Q: What is the target?

A: A carrier domain-containing protein from Actinocorallia, possibly just one domain of it. The binder is a nanobody. All structures and binding outcomes here are computed, not measured.

Q: These are the starting sequences.

Target: MSSSESRSAARALIENSVDLAAVVDRLSDDDDLAFGGVDSGEIVRVGLRCEDVLGRPLTGDELAGLTSVRAVADLLEGAR

Nanobody: QVQLQESGGGLVQAGGSLRLSCAAAGRTSGIYTMGWFRQAPGKEREFVGTMILVNGITYYADSVKGRFIISRDNAKNTVYLQMNSLKPEDTAVYYCAAIDFNPRSGEIYKYWGQGTQVTVSS

Where is the site?

A: It spans helical target residues, including A9, N16, D52, V53, L54 and L76, and loop residues such as R56, P57 and G78. The nanobody's CDR1 lies against V53 and L54, CDR2 reaches R56 and G78, and CDR3 covers A9, N16, D52 and V53. Numbering runs sequentially along each chain, without an antibody scheme. Each candidate is compared with the working design, the best so far.

Q: Does G106P weaken or strengthen the predicted grip?

A: It weakens it greatly. G106 in CDR3 only grazes the target's A12 and N16, yet with proline the binder has no reliable placement. The loop may need a backbone shape that proline forbids.

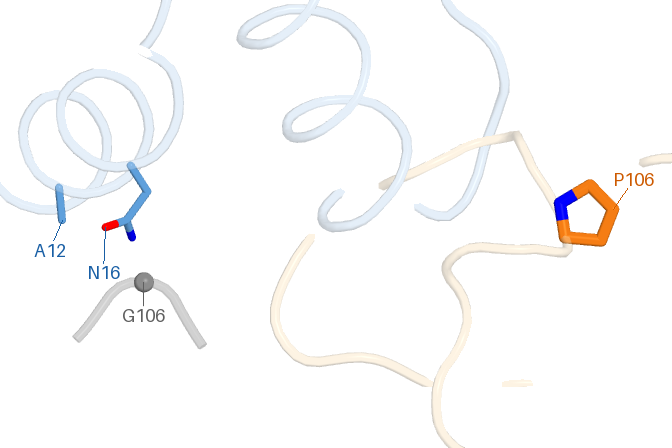
G106P laid onto the earlier pose near target A12 and N16, with the old side chain gray, the new one orange and target residues blue. In every panel, a dashed line is a polar contact in that particular model; the discussion ignores those that don't recur across predictions.

Q: Does S105T bring stronger predicted binding than the working design?

A: Yes, and it is carried forward. Both residues hydrogen-bond through their backbone to the target's N16, while the binder's T50 gains a hydrogen bond to the backbone of target L54. Threonine's branched side chain may steady CDR3.

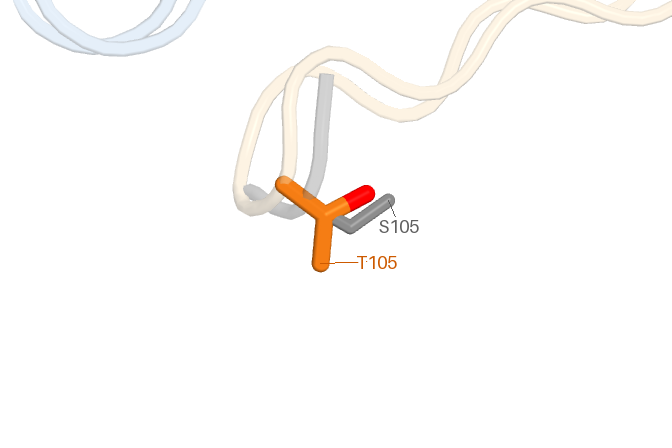
S105T, with no target residue close enough to draw.

Q: Is P103R predicted to strengthen the binder's hold?

A: No, the hold gets far weaker. P103 in CDR3 rests against the target's A9, and with arginine no convincing complex emerges. This version of the loop may depend on proline's rigidity.

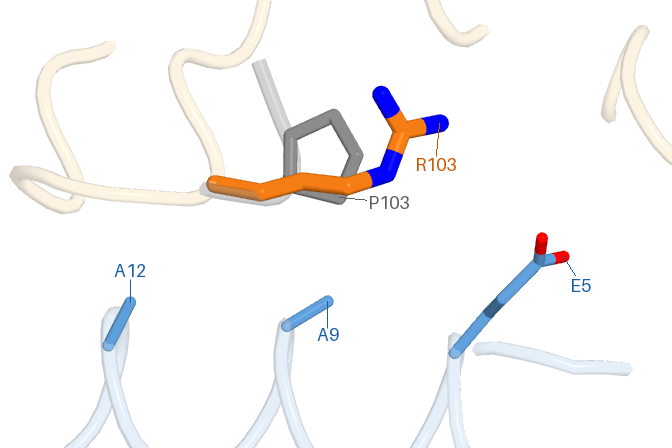
P103R with target E5, A9 and A12.

Q: Which is modelled to bind more tightly, R104G or the working design?

A: The working design. R104 in CDR3 only brushes the target's A12. Glycine makes no lasting contact, and the bond from binder T50 to target L54 disappears. With so little direct contact at stake, added loop flexibility is a plausible cause.

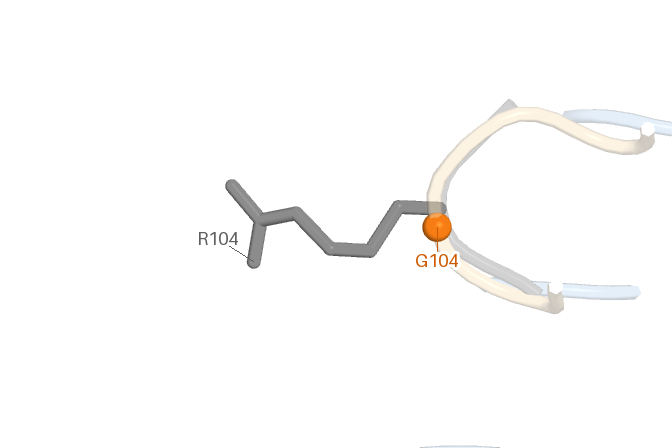
R104G, with no target residue within drawing range.

Q: Is the candidate with T50P, I52Y and Y59G worth pursuing?

A: No, predicted binding is far worse. These CDR2 residues hold one flank of the site: T50 bonds to the target's L54 backbone, I52 leans on L54, and Y59 lies against R56, G78 and R80, also bonding to the G78 backbone. The candidate finds no dependable pose. Backbone strain, crowding or loss of the ring could each contribute.

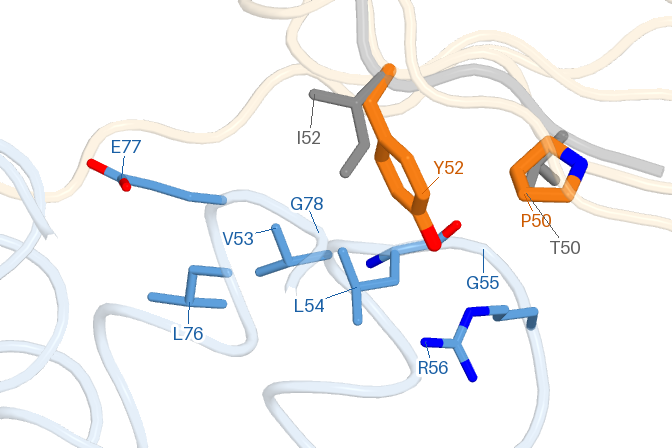
I52Y and T50P laid onto the earlier pose, around target L54, R56 and G78.

Q: Does T33S loosen or tighten the modelled grip?

A: It loosens it sharply. T33 in CDR1 hydrogen-bonds to the target's V53 backbone and nestles against L54. Serine keeps the hydroxyl, but the binder no longer docks convincingly. Threonine's methyl group probably fills space and orients that hydroxyl.

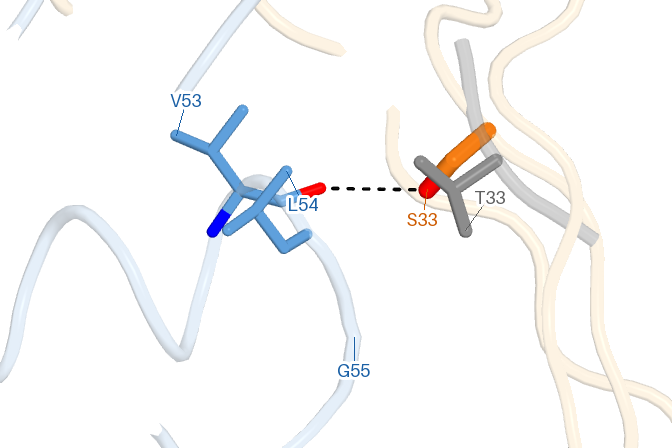
T33S with target V53, L54 and G55.

Q: Should T50R give stronger binding than the working design?

A: No, predicted binding weakens greatly. T50 bonds to the target's L54 backbone, and arginine leaves the pose uncertain. Its long, positive side chain may be both crowded and repelled near the target's R56.

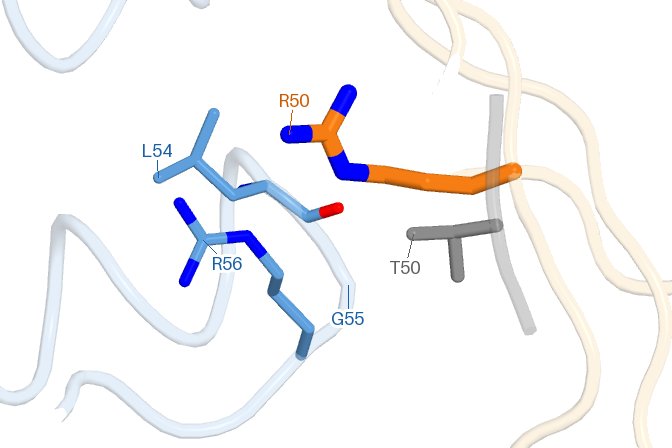
T50R with target L54, G55 and R56.

Q: Do I99M, D100L and R104S together strengthen the predicted hold?

A: Yes, and all three CDR3 substitutions join S105T in the working design. M99 keeps isoleucine's contacts with the target's D52 and V53 and also reaches G55. Position 100 makes no steady target contact either way, and S104 skims A12 as arginine did. The binder's Y32 also settles against target L76. Methionine's flexible reach may help, but no single substitution can be credited.

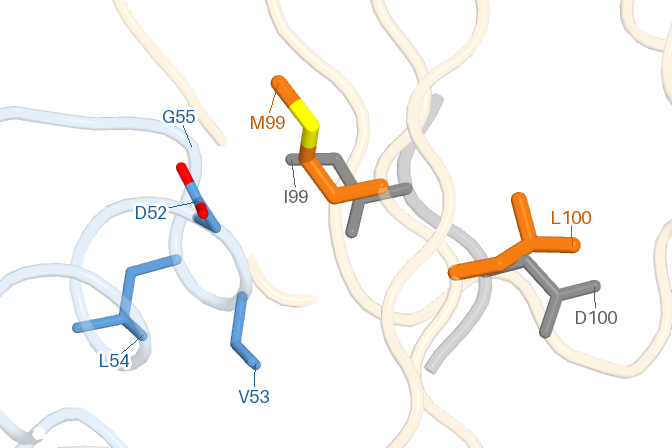
I99M and D100L with target D52, V53, L54 and G55.

Q: Which has the tighter computed binding, S104Q or the working design?

A: Neither; they look about equivalent, so serine stays. Both side chains scarcely meet the target's A12, which suggests room for different polar residues here.

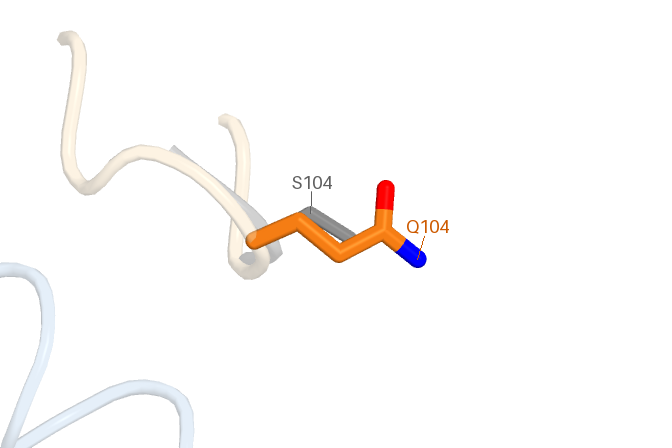
S104Q, with no target residue near enough to show.

Q: Is Y59E worth pursuing for binding?

A: No, it is predicted to bind worse. Glutamate still touches the target's R56 and forms a salt bridge with R80, but loses tyrosine's packing against G78 and R80 and its bond to the G78 backbone. An exposed charge pair apparently cannot replace a broad aromatic surface.

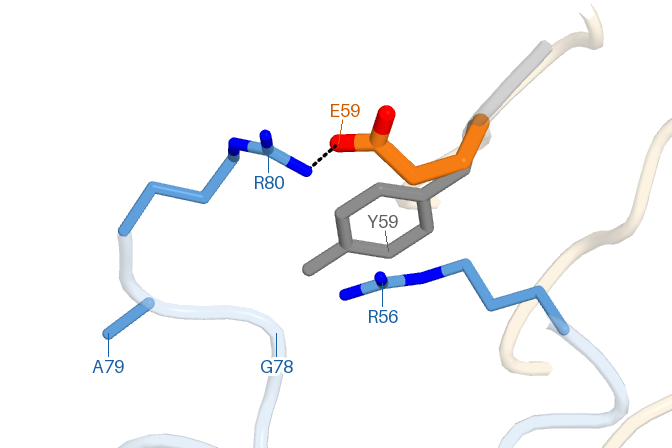
Y59E with target R56, G78, A79 and R80.

Q: Do T33L, F101V and E107D weaken or strengthen the predicted grip?

A: They weaken it severely, leaving no trustworthy pose. Leucine cannot make T33's side-chain hydrogen bond to the target's V53 backbone. Valine is much smaller than F101, which spans the target's A9, L13, V53 and L76 from CDR3. E107 only grazes N16. The first two look likelier causes, though their effects are mixed here.

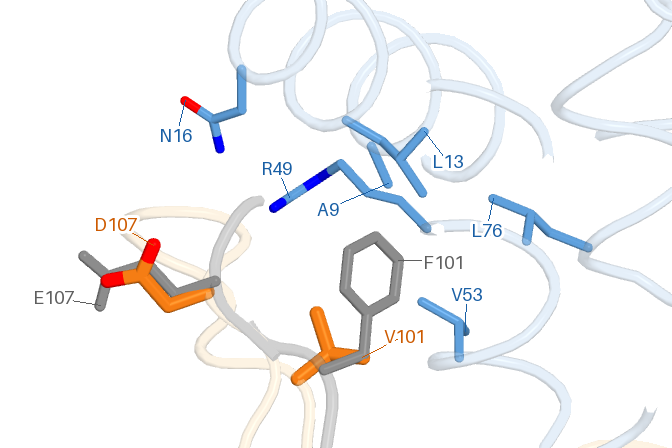
F101V and E107D laid onto the earlier pose, near target A9, L13, N16, V53 and L76.

Q: Do Y32F, T50I and I108L bring stronger modelled binding?

A: No, it becomes far weaker, and the binder has no settled placement. Y32 in CDR1 contacts the target's V53 and L76 and bonds to the L76 backbone, which phenylalanine's side chain cannot do. T50 now rests on R56, and I108 in CDR3 fits against R49, D52 and V53. Lost hydroxyls or altered shape could be responsible.

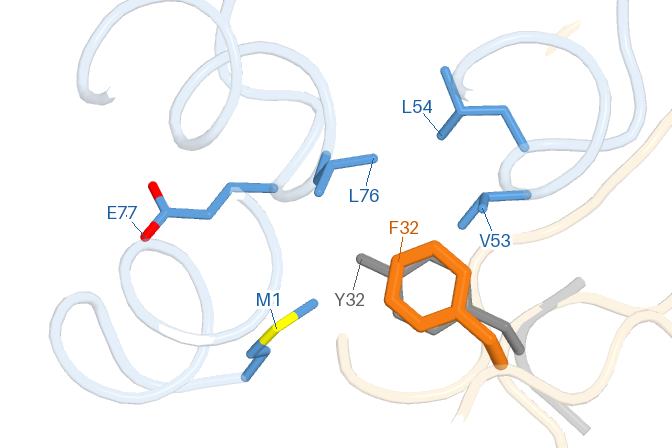
Y32F with target M1, V53, L54, L76 and E77.

Q: Is I108W expected to strengthen the hold?

A: No, predicted binding is far weaker. Tryptophan keeps the target's V53 but trades R49 and D52 for A9 and L13, bonding to the A9 backbone. The binder's F101 shifts off L13 toward S8 and A12, T33 loses its packing against L54, and M99 loses G55, which framework F37 now touches. The bulky ring seems to displace well-fitted neighbours.

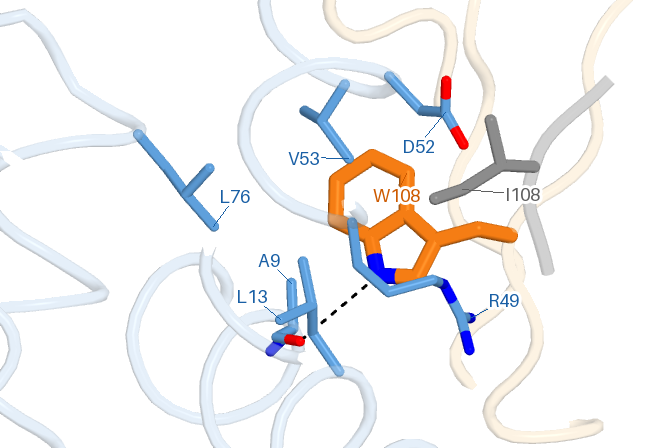
I108W with target A9, L13, R49, D52, V53 and L76.

Q: Which is predicted to bind more tightly, F101V alone or the working design?

A: The working design. Valine retains the target's V53 but loses A9, L13 and L76. Elsewhere, binder Y32 picks up target M1, F37 picks up G55, and T50 moves from R56 to G55, without making up the loss. This hydrophobic patch appears to need the ring's reach. The drop is smaller than with T33L and E107D included, suggesting that one or both add harm.

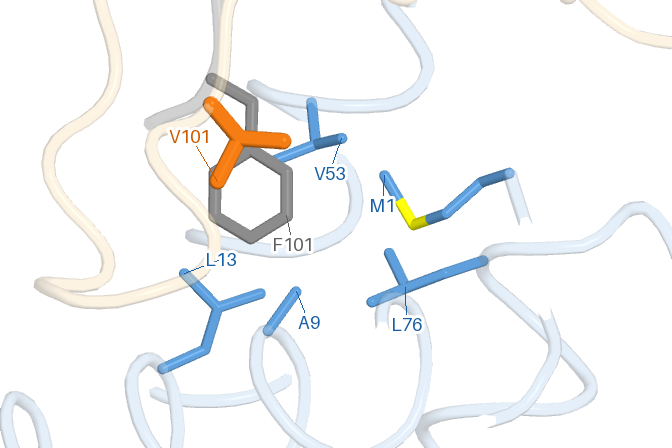
F101V with target M1, A9, L13, V53 and L76.

Q: Is the candidate with I52L, Y59Q and T105I worth pursuing?

A: No, it is modelled to bind far worse. L52 keeps the target's L54 and adds E77, and I105 preserves the backbone bond to N16. Q59 keeps only R56, losing G78 and R80. The binder's F101 also loses L76, and T50 slides from R56 to G55. Losing tyrosine fits the Y59E result, but the other substitutions may share responsibility.

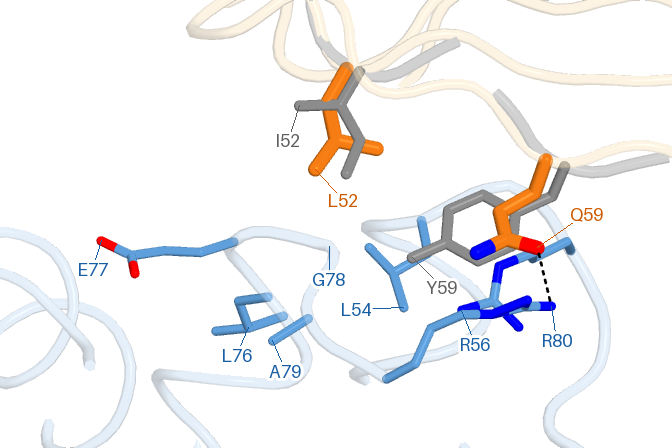
I52L and Y59Q near target L54, R56, E77, G78 and R80.

Q: On the current working design, does P103R weaken or strengthen the predicted grip?

A: It strengthens it and is carried forward. Arginine lies against the target's A9, as proline does, so that contact does not explain the gain. The same substitution fares far worse before I99M, D100L and R104S are present. Perhaps the altered loop accommodates it better, or removing R104 avoids adjacent positive charges.

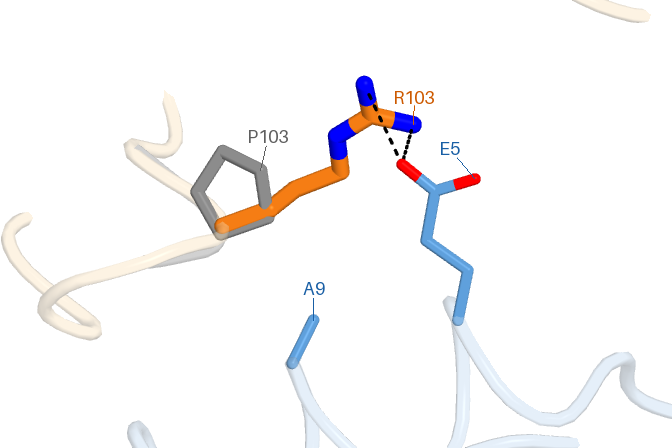
P103R with target E5 and A9.

Q: Does T50H bring stronger predicted binding than the working design?

A: No, binding is expected to weaken greatly. T50 sits against the target's R56, and with histidine no credible pose is found. As with arginine, the side chain may be too large for the space.

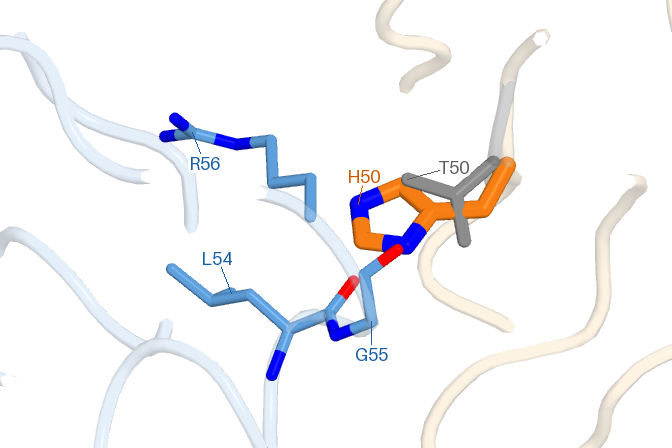
T50H laid onto the earlier pose, with target L54, G55 and R56.

Q: Which design is best overall?

A: The one carrying I99M, D100L, P103R, R104S and S105T, all in CDR3. Its predicted binding is far better than the starting design's, with a confidently modelled interface.

Final sequence: QVQLQESGGGLVQAGGSLRLSCAAAGRTSGIYTMGWFRQAPGKEREFVGTMILVNGITYYADSVKGRFIISRDNAKNTVYLQMNSLKPEDTAVYYCAAMLFNRSTGEIYKYWGQGTQVTVSS

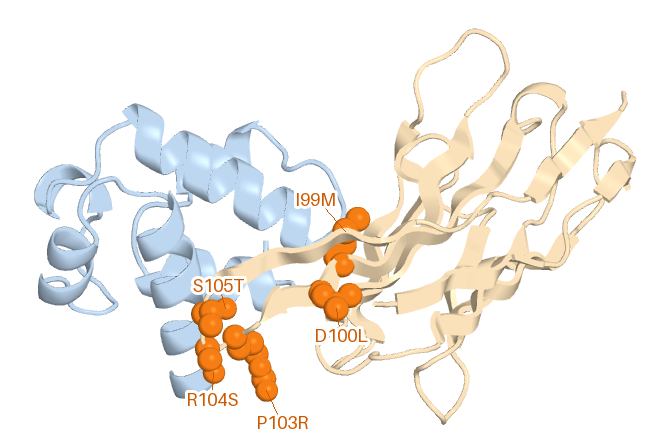
The whole final complex, with the target pale blue, the binder pale orange and side chains that differ from the start as orange spheres.

Q: What does this target want from a binder?

A: The predictions favor close hydrophobic cover around the target's V53, bordered by hydrogen bonds to its backbone. On the binder, that means phenylalanine at 101 to span A9, L13, V53 and L76, isoleucine at 108 against R49, D52 and V53, and threonine at 33 for both its hydroxyl and its methyl. Position 50 suits a small residue such as threonine, and 59 suits tyrosine against R56 and R80.

The favored design also retains Y32 and N55 bonding to the backbones of target L76 and E77, I52 against L54, framework F47 against R56 and P57, and K110 paired with D52, although none is tested alone.

The predicted gains lie in CDR3: threonine at 105, the combination of M99, L100 and S104, and arginine at 103 with that combination in place. The predictions disfavor bulk at 50 or 108, smaller residues at 33 or 101, trading the ring at 59 for a charge, glycine at 104 and proline at 106.